Side-chain replacements in a minibinder against a Sphingomonadales alpha/beta hydrolase

The binder covered a mostly helical surface near the N-terminus of its target, an alpha/beta hydrolase fold-3 domain-containing protein from Sphingomonadales. Aliphatic and aromatic side chains lay there beside lysines and arginines, with a few residues from later in the chain completing the site.

Target sequence: MAISIQARVVNFILRKTGIYKKLFSGGPKFPAILAKARATPLPQPKDKWRAKLTIKQSQFNGHDIWHFAPKNGQASANILFWHGGGYVYSAADAHLDFMAHMADKYGWNITAPLYPLSPEFTAEHIQKWAVDFYIDYLAKLDGAPFIMGGDSAGGGMTATIAQHARGNALGMANALILICPWLKLSPDYAEQQIIEPRDAILSIRGIDDAAKLYAAHWEVDDPRVSPIFGDWSGLPPILCFGGGDDILVTNARALHEKLPNIEYIELAQMIHDWPIFIFPESRKAQAKIAQFASQNIKAA

Starting minibinder, 81 residues: GLPLSDAQMKFLVSVGKYFKRKYKVVDGAVIFPVVPSNGDYDGDQDADDENNRSIVTANEDGSLKFVDKSSGVEEIVSFSD

Co-folded model of the target and the binder:
């Protein structure tokens, strides 16, 4: 089925204006691009969302945590959300809008850690920080059911935290939601070379450079940074999304090949992270995500 | 190209606002800055740059026509590829 004109126009405009492609270009200018990002104030939730929701920040071990919840105090689900950004960028306006929309429309109680970033920190520190936060989150949940998800790098984080939790007999999410996930750091799938000219957001050089900053002294194929190589047995139900014009679709396809029983939704010609945006396919994916979350909370 | 409909105009403006991409509305068209054909994008380009912009108008079939201002090269975004 053809994608909407809205999705096609967004893809074209992003490709021609180059704003995301520049941010994820890597190469000799990457340190300066990252330094500029650090000097820029982090996005804040729009005033319209602050009017509709309870939005708070807390701190955990030196880093901010966003909380979005319905004002009426009655949440339909607890969500732990790990944002994307290649482990080098914090949550963007699009992530905040996505979380606010889901909290407002579907009654979600969302916790979203703004975890430490590369290159200031590396995978060894970042993964430990994320595990420590996860344990704190579980304690505060006091056995209540929850869903864990993330987009791009945050999809990778979701997978590594879930694998760690299973391997250490920690509390587990009732389901996992992986949005265009980055599961194998090395961009060495042959298909990625074919897709890259159509990718409006990511580049092979950019993800390769971000991977090296993140992994640092760890091997890029270490399961703690490339969870595709980890142990997926015993994990809860998984909903995974992929887009055909995204060089990371190779990662989602590899996961589905490894785990044919997961629910996998791929749209041909669709951009990286398409489920978090605002065009028609995004809204359909968001409804599907909410349905999947509800089904797995109830089944617990 | 034909003038954009109100719905097409609102959509294109919404894309510019949502993705923080500068745009300009002129005479039934929307103008976006584009990456120069021979240079790196640095993120500071303005929709007023006469040499690095695309003008968006409509076609009769509901597709959108993007015209590179400096070269006149046209690109069509439609439902069928």
């Amino acid at each position: 089925m053809a994608i909407s004109i809205q999705a096609r126009v967004v893809n074209f405009i992003l490709r021609k204006t180059g704003i995301y492609k520049k941010l994820f270009s890597g190469g000799p200018k990457f340190p300066a691009i990252l330094a500029k990002a650090r000097a820029t104030p982090l996005p804040q939730p729009k005033d319209k969302w602050r009017a509709k929701l309870t939005i708070k920040q807390s701190q955990f071990n030196g880093h901010d945590i966003w909380h979005f919840a319905p004002k009426n105090g009655q949440a339909s689900a607890n969500i732990l959300f790990w944002h994307g950004g290649g482990y080098v960028y914090s949550a963007a306006d699009a992530h905040l809008d996505f979380m606010a929309h889901m909290a407002d429309k579907y009654g979600w109680n969302i916790t979203a850690p703004l975890y430490p970033l590369s290159p200031e920190f590396t995978a060894e520190h970042i993964q430990k920080w994320a595990v420590d936060f996860y344990i704190d989150y579980l304690a505060k949940l006091d056995g209540a059911p929850f869903i864990m998800g993330g987009d791009s790098a945050g999809g990778g984080m979701t997978a590594t935290i879930a694998q760690h939790a299973r391997g250490n007999a920690l509390g587990m999410a009732n389901a996992l939601i992986l949005i265009c996930p980055w599961l194998k750091l090395s961009p060495d799938y042959a298909e990625q070379q074919i897709i890259e000219p159509r990718d409006a957001i990511l580049s092979i050089r950019g993800i390769d450079d971000a991977a090296k900053l993140y992994a640092a002294h760890w091997e890029v194929d270490d399961p703690r940074v490339s969870p595709i190589f980890g142990d997926w047995s015993g994990l809860p139900p998984i909903l995974c999304f992929g887009g055909g014009d995204d060089i990371l679709v190779t990662n989602a396809r590899a996961l589905h090949e490894k785990l044919p029983n997961i629910e996998y939704i791929e749209l041909a010609q669709m951009i990286h992270d398409w489920p978090i945006f605002i065009f028609p396919e995004s809204r359909k994916a968001q409804a599907k995500i909410a349905q999947f979350a509800s089904q797995n909370i109830k089944a617990a | 190209g034909l003038p954009l409909s109100d719905a097409q105009m609102k959509f294109l403006v919404s894309v510019g606002k949502y993705f923080k991409r500068k745009y300009k509305v002129v005479d039934g068209a929307v103008i976006f800055p584009v990456v120069p054909s021979n240079g790196d994008y640095d993120g500071d380009q303005d929709a007023d740059d006469e040499n690095n912009r695309s003008i968006v108008t409509a076609n009769e079939d509901g597709s959108l026509k993007f015209v590179d201002k400096s070269s006149g090269v046209e690109e069509i975004v439609s439902f069928s590829d």

The structures and binding outcomes described here were all computed, with no affinity measurements behind them.

At the start, F11, V15, Y18 and F19 of the binder's first helix met the target, as did strand residues including F32, F66, V77 and F79, and several loop residues. Each mutant was made from the incumbent, the best design up to that point, and compared with it. Replacements always refer to the binder.

1. G43D was predicted to be neutral. The loop glycine had no lasting contact, whereas the aspartate formed a salt bridge with target K22. An exposed ion pair may gain little over the hydration it gives up. The starting design remained the incumbent.

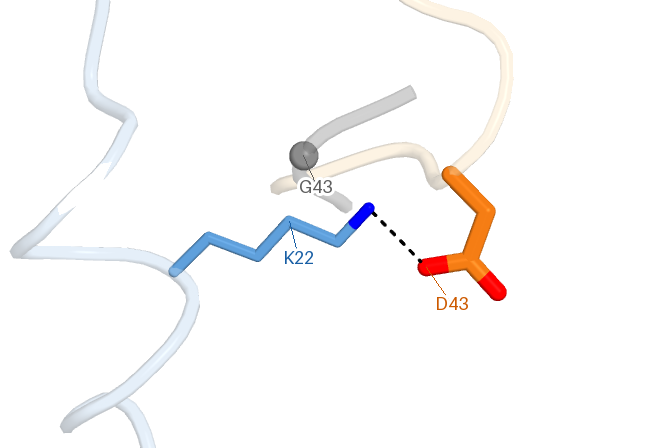
G43D beside target K22, with the old binder laid onto the new pose, the old residue in gray, the new in orange and the target's in blue. Only one of the repeated predictions is pictured each time, with dashes for its possible hydrogen bonds; the text follows the consensus of the predictions, so the two can differ.

2. F11Y was predicted to strengthen binding. Both rings lay against target Q6 and V9 from the first helix, but tyrosine added a hydrogen bond to the Q6 backbone. Elsewhere, binder L64 lost contact with target V9. The new bond may have helped in this background, though the contacts alone did not establish the cause. Y11 was carried forward.

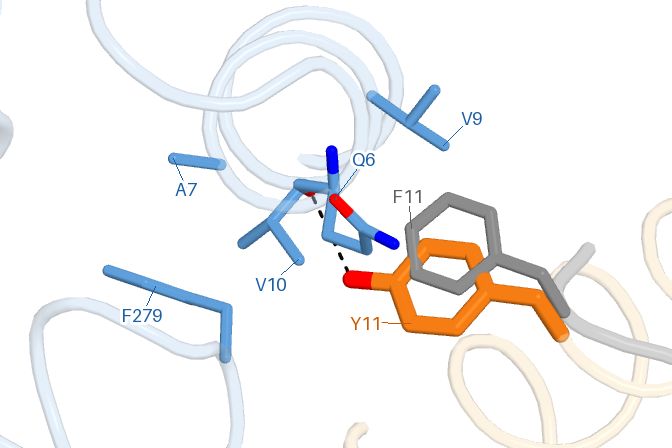
F11Y with target Q6, A7, V9, V10 and F279.

3. With F32E, the modelled interaction got far weaker. The phenylalanine, in the second strand, had rested on target I13, and the mutant could not be placed on the target with confidence. A carboxylate was probably a poor partner for that nonpolar side chain. F32 stayed.

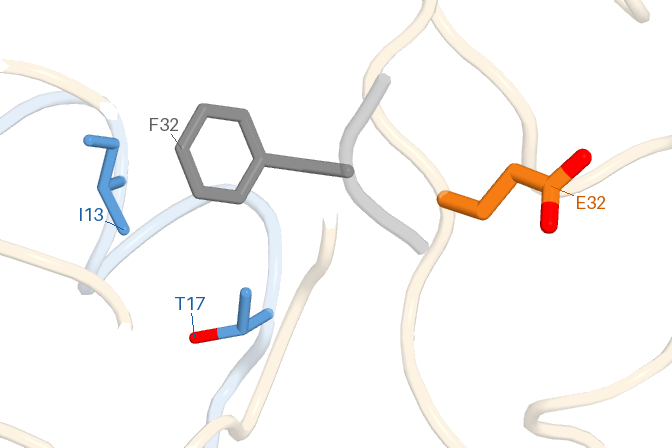
F32E with target I13 and T17.

4. F19M was computed to be highly unfavorable. From the first helix, the ring had fitted among target V10, L14, Y20 and F277; with methionine, no reliable bound arrangement emerged. Because methionine is also nonpolar, the site seemed to need more than hydrophobicity, perhaps the breadth and rigidity of a ring. The incumbent was unchanged.

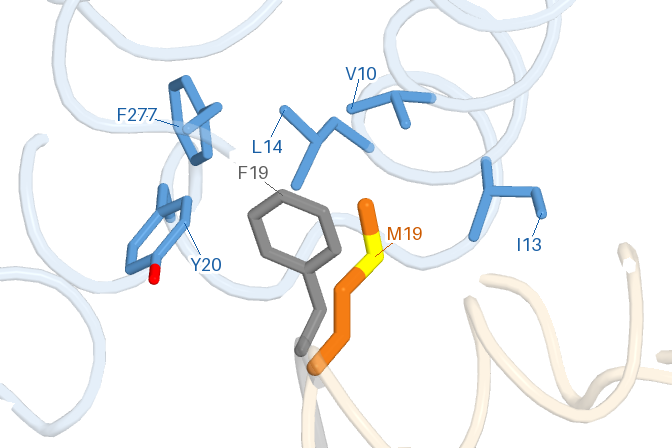
F19M among target V10, I13, L14, Y20 and F277.

5. The R21I mutant was expected to be a stronger binder. Arginine and isoleucine both touched target T17 and I19 from this loop position. Isoleucine plausibly suited their nonpolar groups better, while removing a positive charge near a basic surface. Elsewhere, binder D44 gained a salt bridge with target K36, and binder F66 met target I13. I21 joined Y11 in the incumbent.

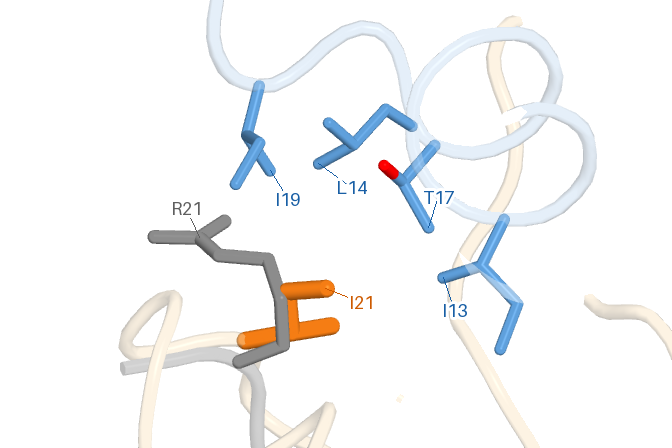
R21I with target I13, L14, T17 and I19.

6. D81E left predicted binding essentially unchanged. The C-terminal aspartate had only grazed target A2, R8 and Q269, and glutamate held no persistent contact. Lengthening an acid at a loosely engaged chain end apparently mattered little, and D81 was retained.

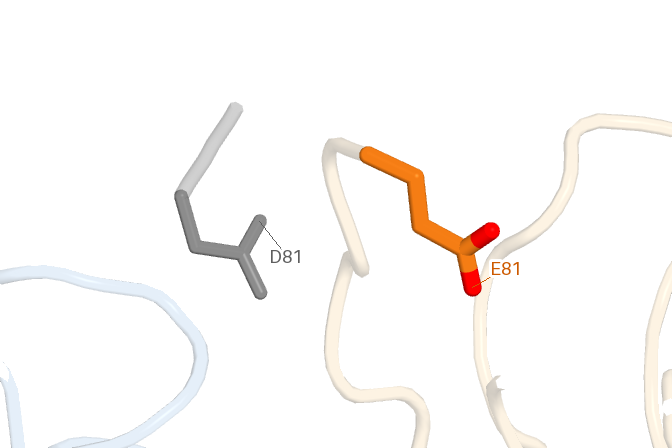
D81E, with the old binder laid onto the new pose and no target residue near enough to draw.

7. F19R was predicted to be severely deleterious. It removed the ring seated among target V10, L14, Y20 and F277, and the mutant's placement was too uncertain to assign contacts. Like methionine, arginine lacked the aromatic shape, and it would presumably also pay for burying a charge. F19 was kept.

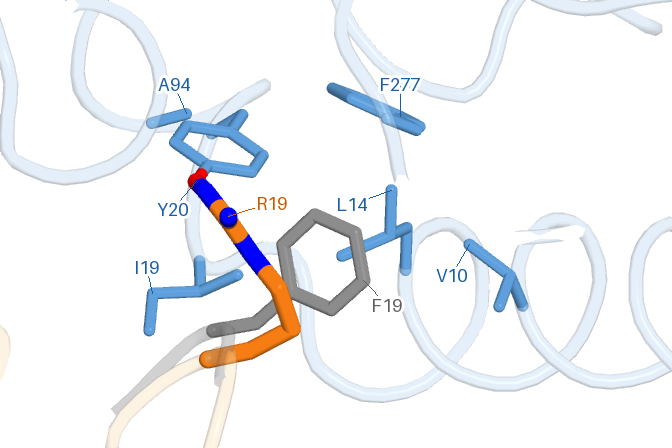
F19R among target V10, L14, I19, Y20, A94 and F277.

8. D68T was predicted to strengthen binding greatly. The aspartate, in the fourth strand, had no stable target partner, whereas threonine lay against target K16. Binder F66 gained contact with target V9, and binder F79 with target R8 and V9. In exchange, binder D44 lost its salt bridge, binder E75 left target F12, and binder V77 left target R8. Beta-branched threonine suits strands and can meet a lysine's aliphatic stem, so it may have seated the sheet better. This mutant became the incumbent.

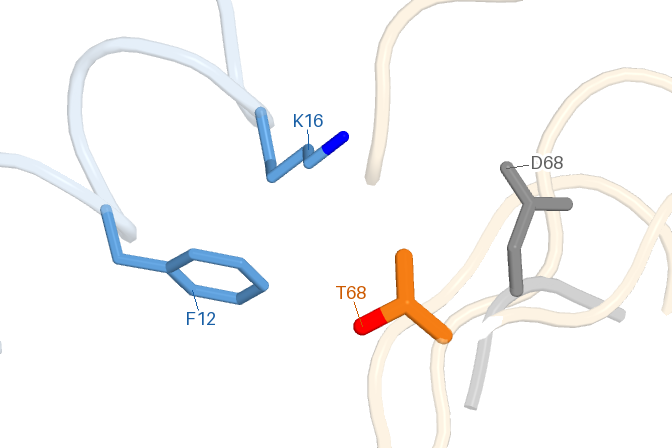
D68T with target F12 and K16.

9. V35A was computed to be neutral. Alanine kept this loop's main-chain hydrogen bond to the backbone of target K16 but gave up valine's contact with target T17. Binder Y41 gained target I19 as a neighbor, while binder V15 lost target I13. The backbone seemed to matter more here than the side chain. V35 stayed.

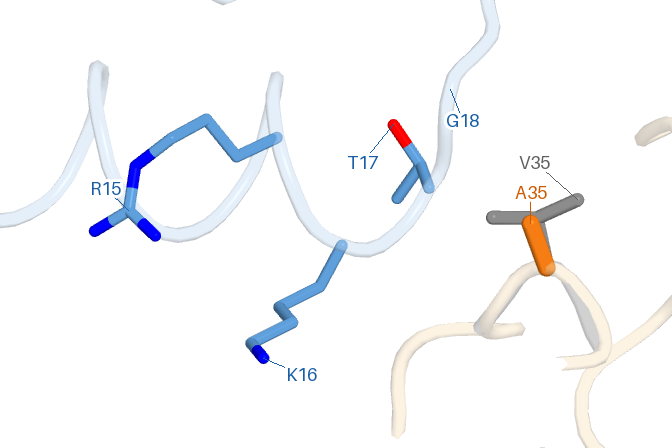
V35A with target R15, K16, T17 and G18.

10. Y11F, a reversion, left the modelled interaction about as strong as before. Phenylalanine still touched target Q6 and V9 but lost the hydrogen bond, while binder Q45 gained one to target K22. Tyrosine's earlier advantage thus did not show with I21 and T68 present, and the contacts did not clearly explain why. The incumbent kept Y11.

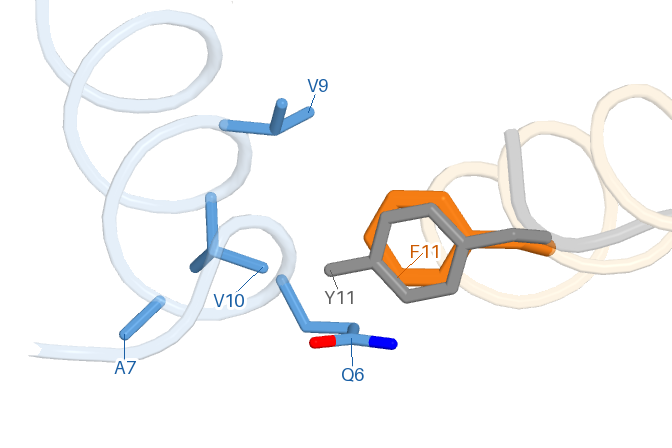
Y11F with target Q6, A7, V9 and V10.

11. The L12K mutant was expected to be a much weaker binder. Leucine, in the first helix, had only brushed target V9 and I13. Lysine reached V9, but the binder shifted: its Y11 lost both the hydrogen bond to target Q6 and contact with V9, and its V15 left target I13. Leucine may have helped position the helix in nonpolar surroundings ill suited to a charge. The replacement was dropped.

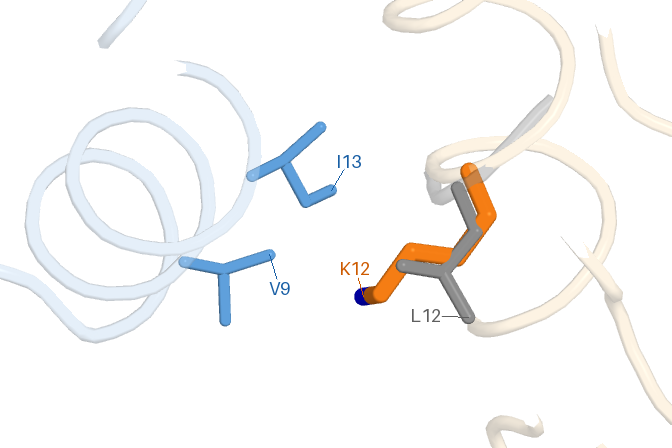
L12K with target V9 and I13.

12. Y11N was predicted to be neutral. Asparagine kept none of tyrosine's contacts with target Q6 and V9. Binder V15 also parted from target I13, while binder D42 met target K29. Position 11 therefore appeared dispensable in this background, despite looking well engaged. Y11 remained.

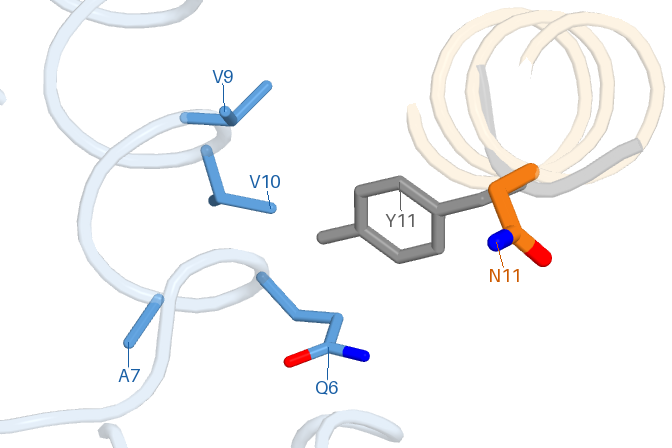
Y11N with target Q6, A7, V9 and V10.

13. K17D made no appreciable difference to computed binding. Neither side chain engaged the target consistently from this first-helix position, which probably explained why even a charge reversal was tolerated. The incumbent stood.

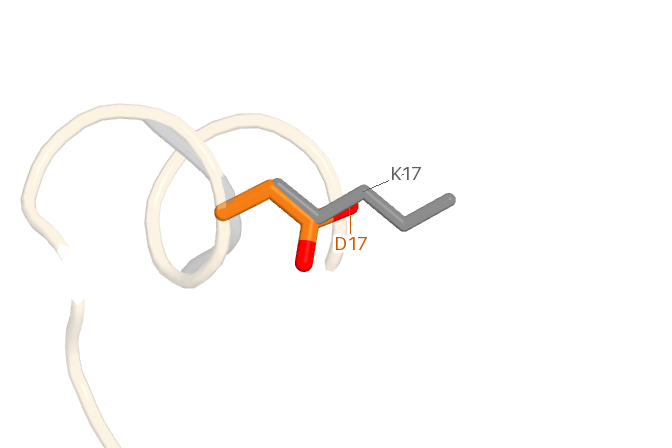
K17D, with no target residue close enough to draw.

14. The A7E mutant was expected to bind about as well as the incumbent. Neither alanine nor glutamate, early in the first helix, held a target contact, so the added charge presumably faced solvent. It was not carried forward.

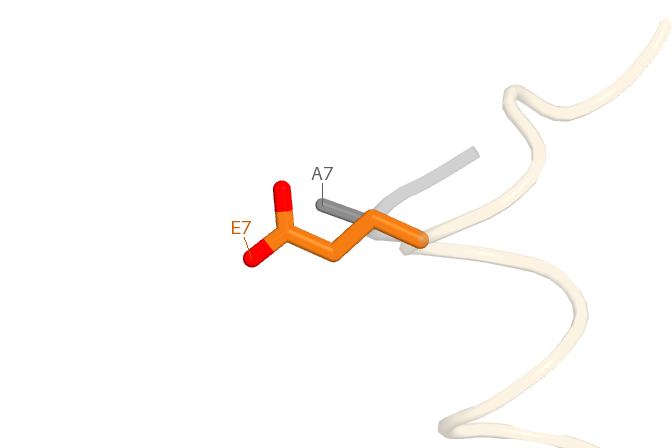
A7E, with no target residue within drawing distance.

15. F79M was computed to be neither favorable nor unfavorable. In the fifth strand, methionine preserved the ring's contacts with target R8, V9 and F12 but not I5, and binder F66 lost target V9 and I13. Unlike position 19, this site seemed content with a flexible nonpolar chain. F79 stayed.

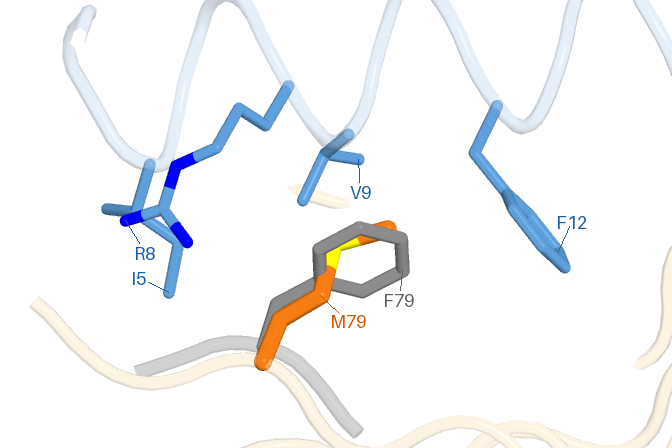
F79M with target I5, R8, V9 and F12.

The best design overall was mutant 8, which carried F11Y, R21I and D68T. It was predicted to bind far more strongly than the start, and its interface was modelled with confidence.

Final sequence: GLPLSDAQMKYLVSVGKYFKIKYKVVDGAVIFPVVPSNGDYDGDQDADDENNRSIVTANEDGSLKFVTKSSGVEEIVSFSD

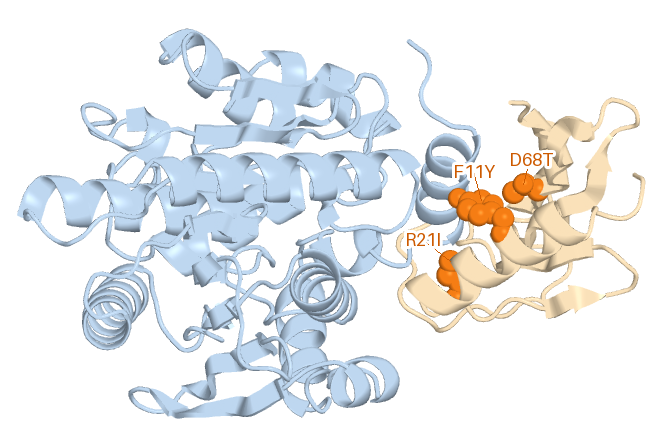
The final complex, with the target in pale blue, the binder in pale orange and side chains differing from the start as orange spheres.

Against this target, the predictions favored a nonpolar center: phenylalanine at binder position 19 among target V10, L14, Y20 and F277, another at 32 over target I13, and leucine at 12. Alongside these they preferred uncharged, beta-branched residues, with isoleucine at 21 against target T17 and, most markedly, threonine at 68 against target K16. Binder V15, Y18 and F66 extended the nonpolar surface, and binder K20 and E75 formed salt bridges with target D93 and K16, respectively, though none of these was varied.

The predictions were more permissive elsewhere on the binder. Tyrosine at 11 helped only in the starting background, position 35 accepted alanine with its backbone hydrogen bond intact, and 79 accepted methionine. Acidic replacements at 7, 17, 43 and 81 brought no gain. What the predictions strongly disfavored was charge at 12, 19 or 32, and loss of the ring at 19, even to nonpolar methionine.